# Editing a nanobody against thymidylate kinase

The target was thymidylate kinase from Actinomycetota.

Target sequence: MASRTHHPRVGGGGRRLAAGRTPCRSGRRRQGRELVTGRFIAVEGADGTGKSTQARLLAEHLDAVFTREPGGTPLGERIRDLVLDPDGDGPADRAEALLMAAARAQHVERVVAPALAAGRDVVSDRYVASSIAYQGHGRCLGADAVAEVNRFATVGLEPDLVVLVVLDVPLAADRLGGAGDRDRIERAGDDLQAVVVAAYREMATADPDRWVVVDGSGTIEEVAARVTAAVDARLDA

Starting nanobody, numbered sequentially rather than by an antibody scheme: QLQLVESGGGLVQAGGSMRLSCAASRNIGRYLVGWHRQAPGKQRELVAKIYGESTSYADSVKGRFTISRDNTKNTVYLQMNSLKVEDTAVYYCAAYMFGFDGIYWGQGTQVTVSS

Folding the sequences together gives this model.
Amino acid sequence: MASRTHHPRVGGGGRRLAAGRTPCRSGRRRQGRELVTGRFIAVEGADGTGKSTQARLLAEHLDAVFTREPGGTPLGERIRDLVLDPDGDGPADRAEALLMAAARAQHVERVVAPALAAGRDVVSDRYVASSIAYQGHGRCLGADAVAEVNRFATVGLEPDLVVLVVLDVPLAADRLGGAGDRDRIERAGDDLQAVVVAAYREMATADPDRWVVVDGSGTIEEVAARVTAAVDARLDA
Amino acid sequence: QLQLVESGGGLVQAGGSMRLSCAASRNIGRYLVGWHRQAPGKQRELVAKIYGESTSYADSVKGRFTISRDNTKNTVYLQMNSLKVEDTAVYYCAAYMFGFDGIYWGQGTQVTVSS
């Protein structure tokens, strides 16, 4: 039974809920709300949607701190390299998910949370939704399990807005060089992309107040105009 | 940094065969790996791709080309049979890991098919 009450303190042991360590603090500020925090925006999308370009352009528009995941800190970039440039066989699926969460924990602590506390907006190219989509669904690790790991890693920090950039699944293949045979599309790798696209749309549908879906088709400038308009409308509301 | 080095290109008679190799400096078992080609004055095009055990081919090469992978050697191969003059191009190996927004290219290897 998960109790809402804290464990009563019994003298003699000096124990805390987390056992035997110096007191732990969250990064939470005192009540009073005298500071205006920045807005945290995550830009999400399947590979090949132009998401990263749009995240950078949005950050420029907002005069925001631009960052990315995996990576975003010296430790996070090394963690990204362990996955992208592994020694030996590379990480198992569960290890990959934990490495991404570790990189994210560092990123939140050292980059995102401090910038927000200083009143700066932050635009992150990928965040927790990417782990849910790629590891939770794409690696079949379970969306709830990956979400739980990432809630711990981020101390519950959620974006104020998630911008989902979408394209049709066949169009994403252009970034990897596309075959012209739509009737015989062998969806190797593309099955993973289809799972990821479906996962993103499910998340966007489940939380429409925090998510906005933007059509990624057209020129870079056309897409940027749509992203800017959608974000400005949501942030002004 | 992941590095990809193509080899096996050269001059071959029409109707002949050639095998290209793409050797990776690291394990690429989780990458989508593709062979692309670029003929003079043309856009680069995907020829074949492999992800896990699944493969896919452009219509222009189906039945003639076979992509395969040897993970113990971190190498992806393109077996090209029944070569045609229009297969003349620089062939590039590319590796892409979904969710990490990274693509790595080799420097390319020239394939020239003479009539």

All structures and outcomes came from comparing computational predictions, and none was measured.

## Y51N and Y96F

Owing to Y51N and Y96F, the predicted complex weakened relative to the starting design, which remained the template. In CDR2, binder Y51 had rested against target A188, G189 and L192. In CDR3, binder Y96 had packed against target D47 and hydrogen-bonded to it. The edits removed a ring at one site and a hydroxyl at the other, but no reliable pose emerged to show which loss mattered.

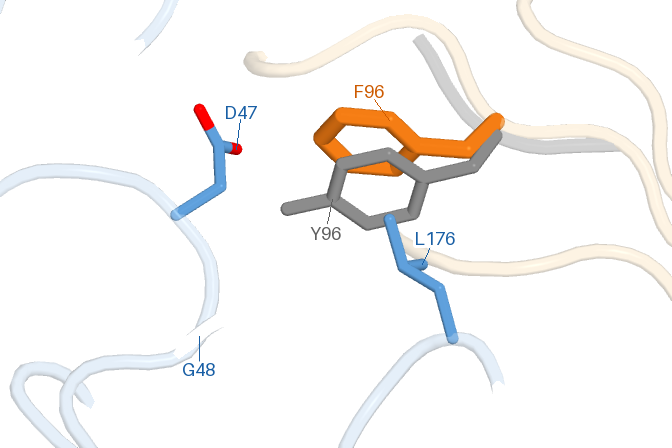
Y96F laid onto the template's pose near target D47, G48 and L176, with the old side chain gray, the new one orange and target residues blue. Dashes in these pictures mark polar contacts in a single prediction; some don't hold up in repeat predictions, and the text doesn't count them.

## Y51N and I103V

The variant with Y51N and I103V behaved as a compromised binder in the prediction. It could not be placed confidently on the target. Binder I103 had made no steady contact, so the loss of the Y51 ring was the likelier cause, although neither edit was tested alone.

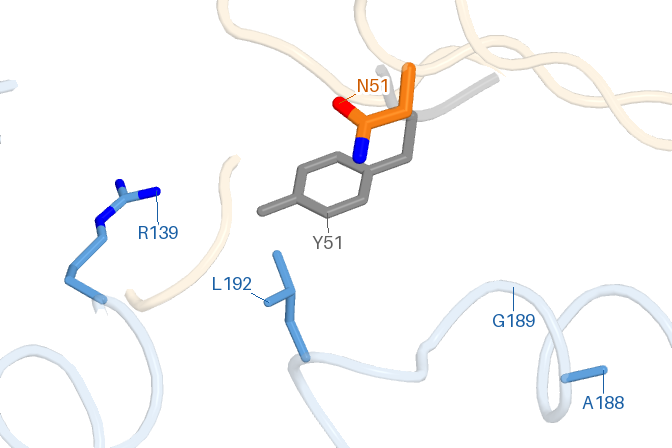
Y51N beside target R139, A188, G189 and L192.

## S56R and G99I

Relative to the template, S56R and G99I made the nanobody a poorer predicted binder. Binder S56 had only grazed target E186, while the backbone of binder G99 had hydrogen-bonded to target D47. The variant had no dependable pose. A branched side chain may not have fitted where glycine sat, though the long arginine could also have interfered.

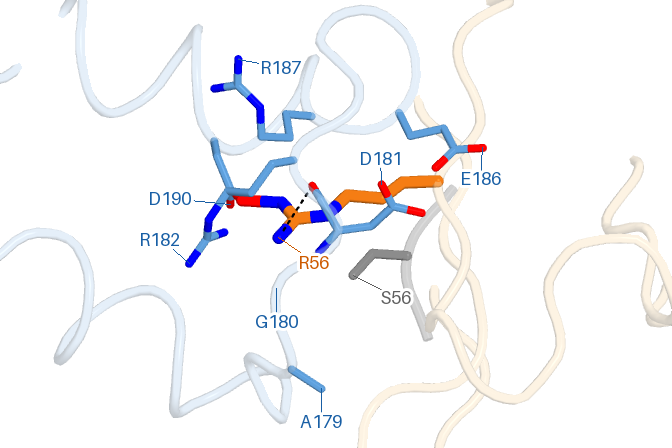
S56R near target R182, E186, R187 and D190.

## Y96H

Judged against the template, Y96H conferred improved predicted binding and was carried forward. Histidine kept both the hydrogen bond and the packing with target D47, and also reached target L176. Its smaller polar ring may have fitted better beside the carboxylate.

Elsewhere, binder H36 met target G177, and binder Y51 gained a hydrogen bond to target R139. Binder F100 exchanged its backbone bond to target R80 for packing, while binder Y31 and F98 lost their packing against target L84 and Q193, respectively.

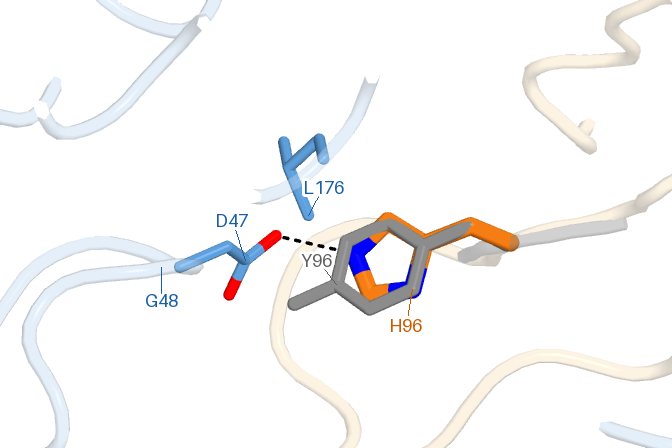
Y96H beside target D47, G48 and L176.

## R30K and H96Y

With R30K and H96Y, the modelled complex weakened greatly. In CDR1, binder R30 had formed salt bridges with target D93 and E96, while binder H96 had engaged target D47 and L176. No trustworthy pose remained. Lysine preserved the positive charge, whereas tyrosine undid the preceding gain, making the reversal a plausible contributor.

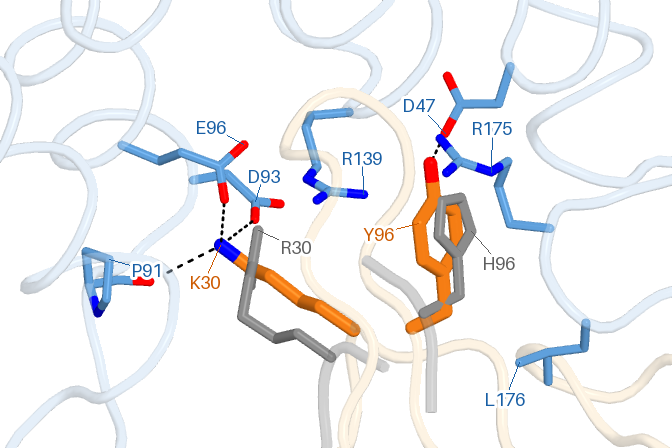
R30K and H96Y with target D47, D93, E96 and L176.

## R30K and M97Y

The variant with R30K and M97Y behaved as an improved binder in the prediction and became the template. Binder K30 kept the salt bridges to target D93 and E96 and added a hydrogen bond to the backbone of target P91. Binder Y97 lay against target V83 and L84, as methionine had, but also packed against and hydrogen-bonded to target E96. Binder Y31 regained its packing with target L84.

Tyrosine seemed suited to a hydrophobic patch bordered by an acid, although the gain belonged to the pair of edits.

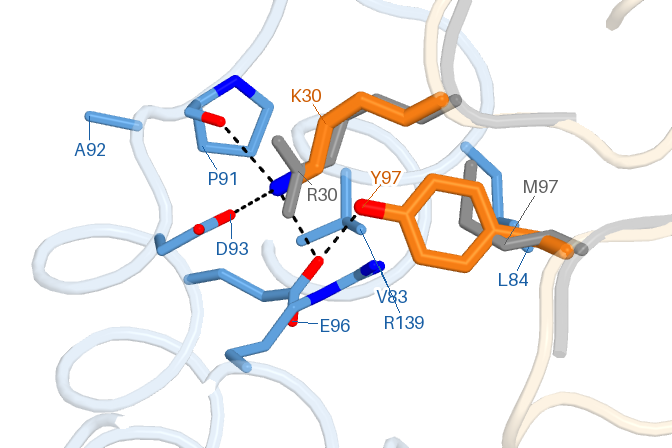
R30K and M97Y with target V83, L84, P91, D93 and E96.

## L32I and Y51D

L32I and Y51D made the nanobody a poorer predicted binder than the template. Binder L32 had touched target A188, but isoleucine found no steady partner. Binder D51 merely brushed target L192, giving up tyrosine's packing and its bond to target R139. Aspartate was probably too short and polar to cover this surface.

The pose also shifted. Binder F98 reached target G138 and V196, while binder Q1, N27 and K49 lost contacts with target D85, D89 and A188, respectively.

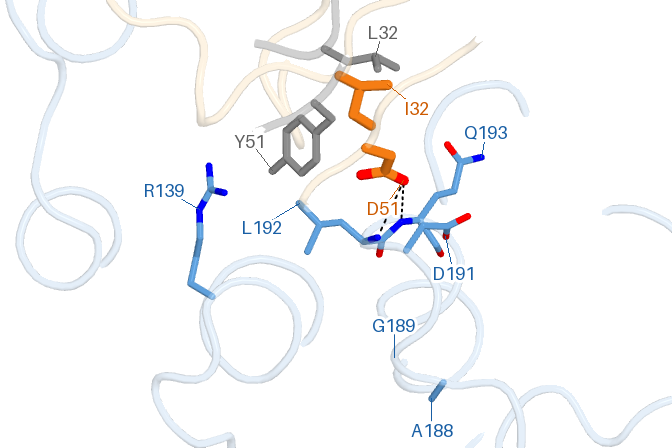
Y51D and L32I near target R139, A188, G189 and L192.

## S56F and D101S

Against the template, S56F and D101S conferred sharply diminished predicted binding. By this stage, binder S56 lay against target I185 and R187 and hydrogen-bonded to the backbone of target E186, R187 and A188. Binder D101 had formed a salt bridge with target K51 and a hydrogen bond with target S52. The variant lacked a reliable pose, and losing either the hydroxyl at 56 or the charge at 101 could have been responsible.

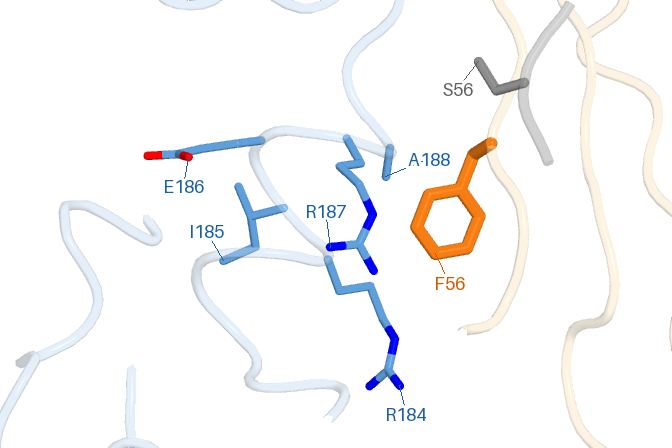
S56F beside target R184 through A188.

## F100L

After F100L, the predicted complex stayed about as strong as before, and the template kept phenylalanine. Leucine covered target P70, V83, L84 and M100 as the ring had, with a backbone hydrogen bond to target R80 replacing the packing there. Binder F98 gained contacts with target D47 and Q193, and binder D101 traded its bond to target S52 for a backbone bond to R80. The hydrophobic patch apparently did not require an aromatic ring.

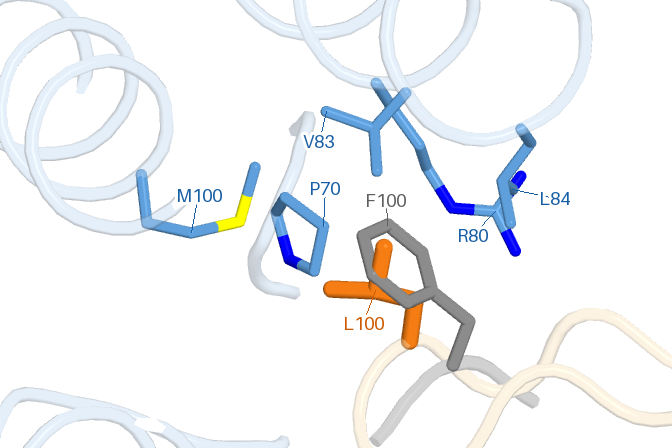
F100L among target P70, R80, V83, L84 and M100.

## G102T

Variant G102T was predicted to be an improved binder and became the template. Glycine had made no steady contact, and threonine only grazed target R80. Binder K30 gained packing against target P91, while binder S56 lost its bonds to the backbone of target E186 and A188. These contacts did not readily explain the gain; threonine may have restricted the flexibility of CDR3.

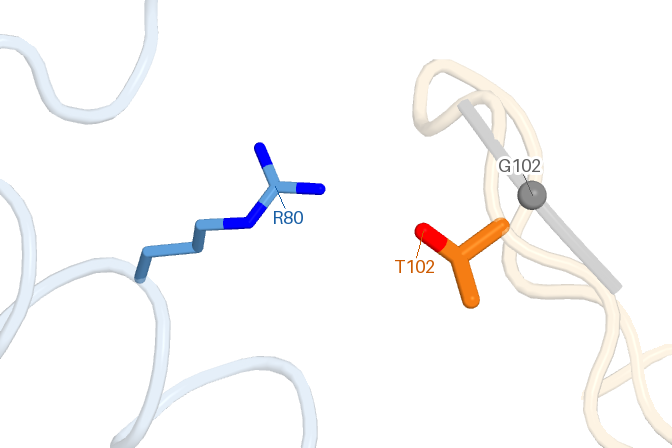
G102T beside target R80.

## Y51I and S56D

Relative to the template, Y51I and S56D made the nanobody a poorer predicted binder. Binder I51 still touched target A188 but lost G189, L192 and the hydrogen bond to R139. Binder D56 kept serine's packing against target R187 and A188, yet brought a negative charge close to target D190. Binder K30 also lost its packing with target P91. Reduced coverage and charge repulsion could both have contributed.

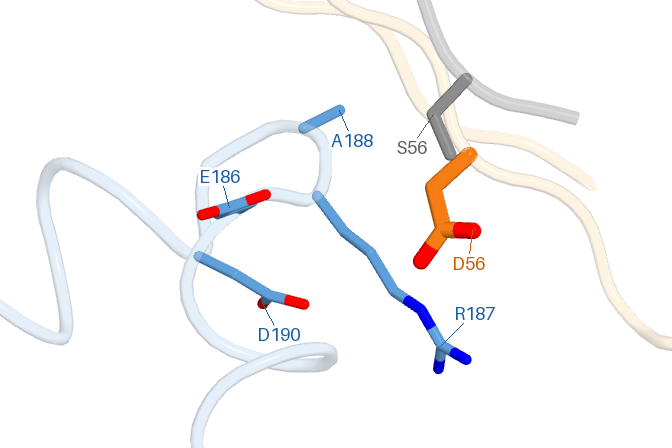
S56D near target E186, R187, A188 and D190.

## K30R and I103D

Together, K30R and I103D conferred improved predicted binding, and both entered the template. Binder R30 made the same contacts as lysine, and binder D103, like isoleucine, had no steady partner.

The differences lay elsewhere in CDR3. The backbone of binder F100 gained a hydrogen bond to target R80, and binder T102 also bonded to R80. Binder D101 gained a salt bridge to target R126 while losing its bond to target S52. Aspartate may have adjusted the loop indirectly, but its effect was not isolated.

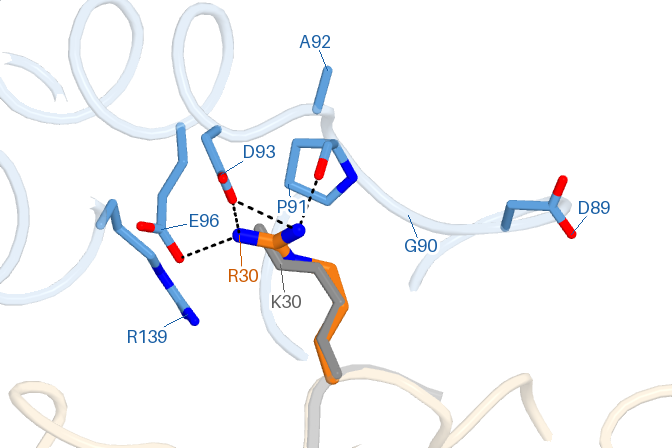
K30R near target P91, D93, E96 and R139.

## R30K and H96Y on the updated template

Owing to R30K and H96Y, the predicted complex again weakened greatly. Binder K30 kept arginine's salt bridges and hydrogen bond, losing only the packing against target P91. Binder Y96, however, lost histidine's hold on target D47 and found no other steady contact. Binder T102 lost its bond to target R80, although the backbone of binder D101 gained one to target D47. The contacts pointed to position 96 as the likelier cause.

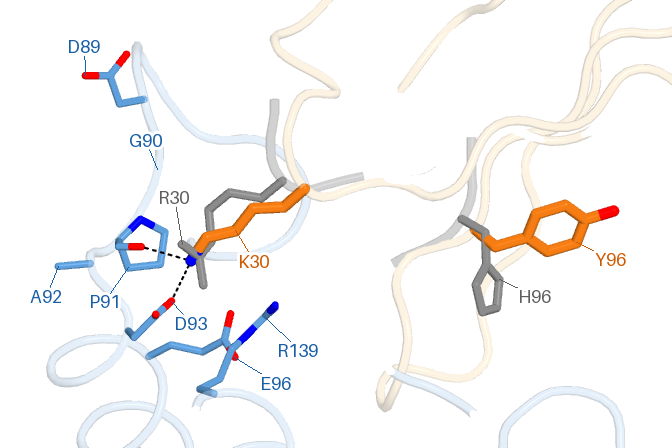
R30K and H96Y, with target P91, D93, E96 and R139 drawn.

## T55R

Variant T55R behaved in the prediction as a binder roughly equivalent to the template and was not retained. Threonine had skimmed target E186, R187 and A188, and arginine skimmed only A188. The position appeared peripheral, and the added charge found no partner.

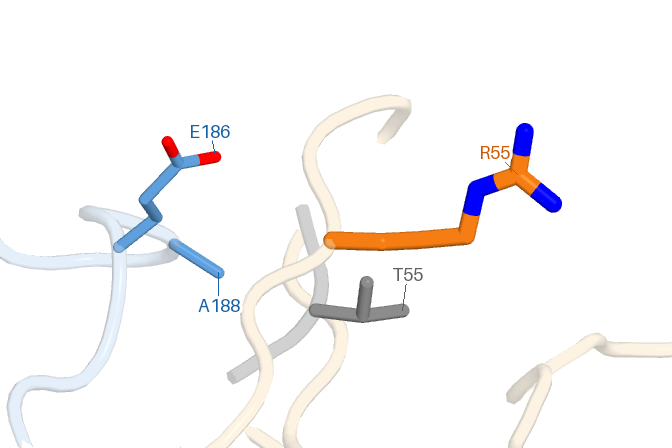
T55R near target E186 and A188.

## Y97N and G99A

Y97N and G99A made the nanobody a far poorer predicted binder than the template. Binder Y97 had spanned target V83, L84 and E96, while the backbone of binder G99 had hydrogen-bonded to target D47 and R126. No convincing pose was found. Asparagine probably could not replace the ring's packing, and even alanine's methyl group may have crowded position 99.

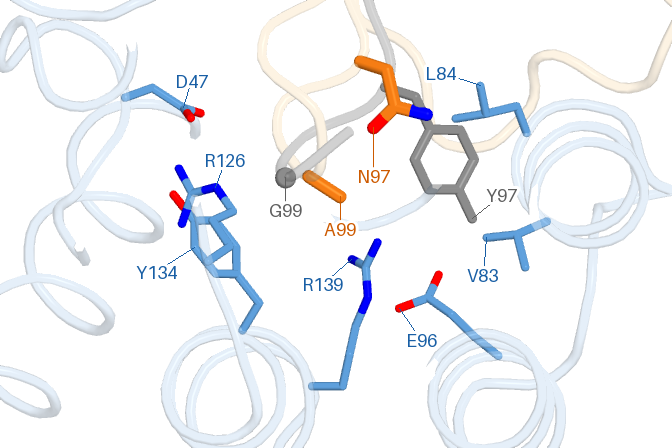
Y97N and G99A with target D47, V83, L84, E96 and R126.

## The resulting design

The best design carried Y96H, M97Y, G102T and I103D, all in CDR3, with position 30 back at arginine. It was predicted to bind far better than the starting nanobody, and its interface was modelled with confidence.

Final sequence: QLQLVESGGGLVQAGGSMRLSCAASRNIGRYLVGWHRQAPGKQRELVAKIYGESTSYADSVKGRFTISRDNTKNTVYLQMNSLKVEDTAVYYCAAHYFGFDTDYWGQGTQVTVSS

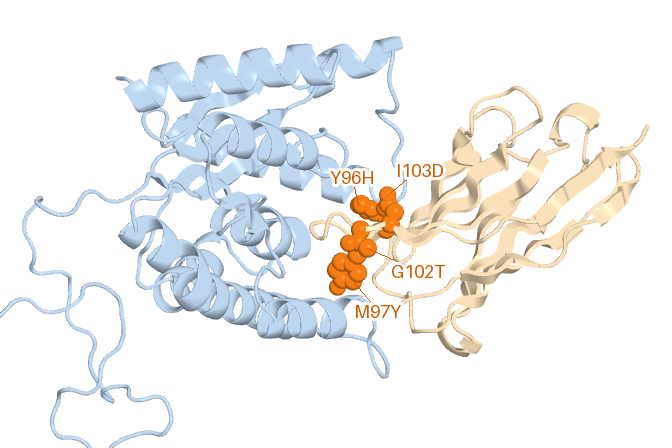
The final complex, with the target pale blue, the binder pale orange and side chains that differ from the start as orange spheres.

## What the predictions favored

CDR3 carried much of the interface. The predictions favored histidine over tyrosine at binder position 96, facing target D47. The best design had tyrosine at 97, joining hydrophobic packing to a hydrogen bond with target E96. Binder F98, never edited, lay against target Y134 and L192, and position 100 accepted either phenylalanine or leucine. Binder G99 offered backbone hydrogen bonds, and binder D101 paired with target K51 and R126. Threonine was preferred to glycine at 102, and aspartate was accommodated at 103.

Outside CDR3, the favored designs kept a positive side chain at binder position 30 for target D93 and E96, and tyrosine at 51 across target A188, G189 and L192.

The predictions argued against shrinking binder Y51 or Y97, adding a side chain at G99, removing the charge of D101, or placing bulky or charged residues at S56. Each of these cautions came from paired edits, so each remained an inference.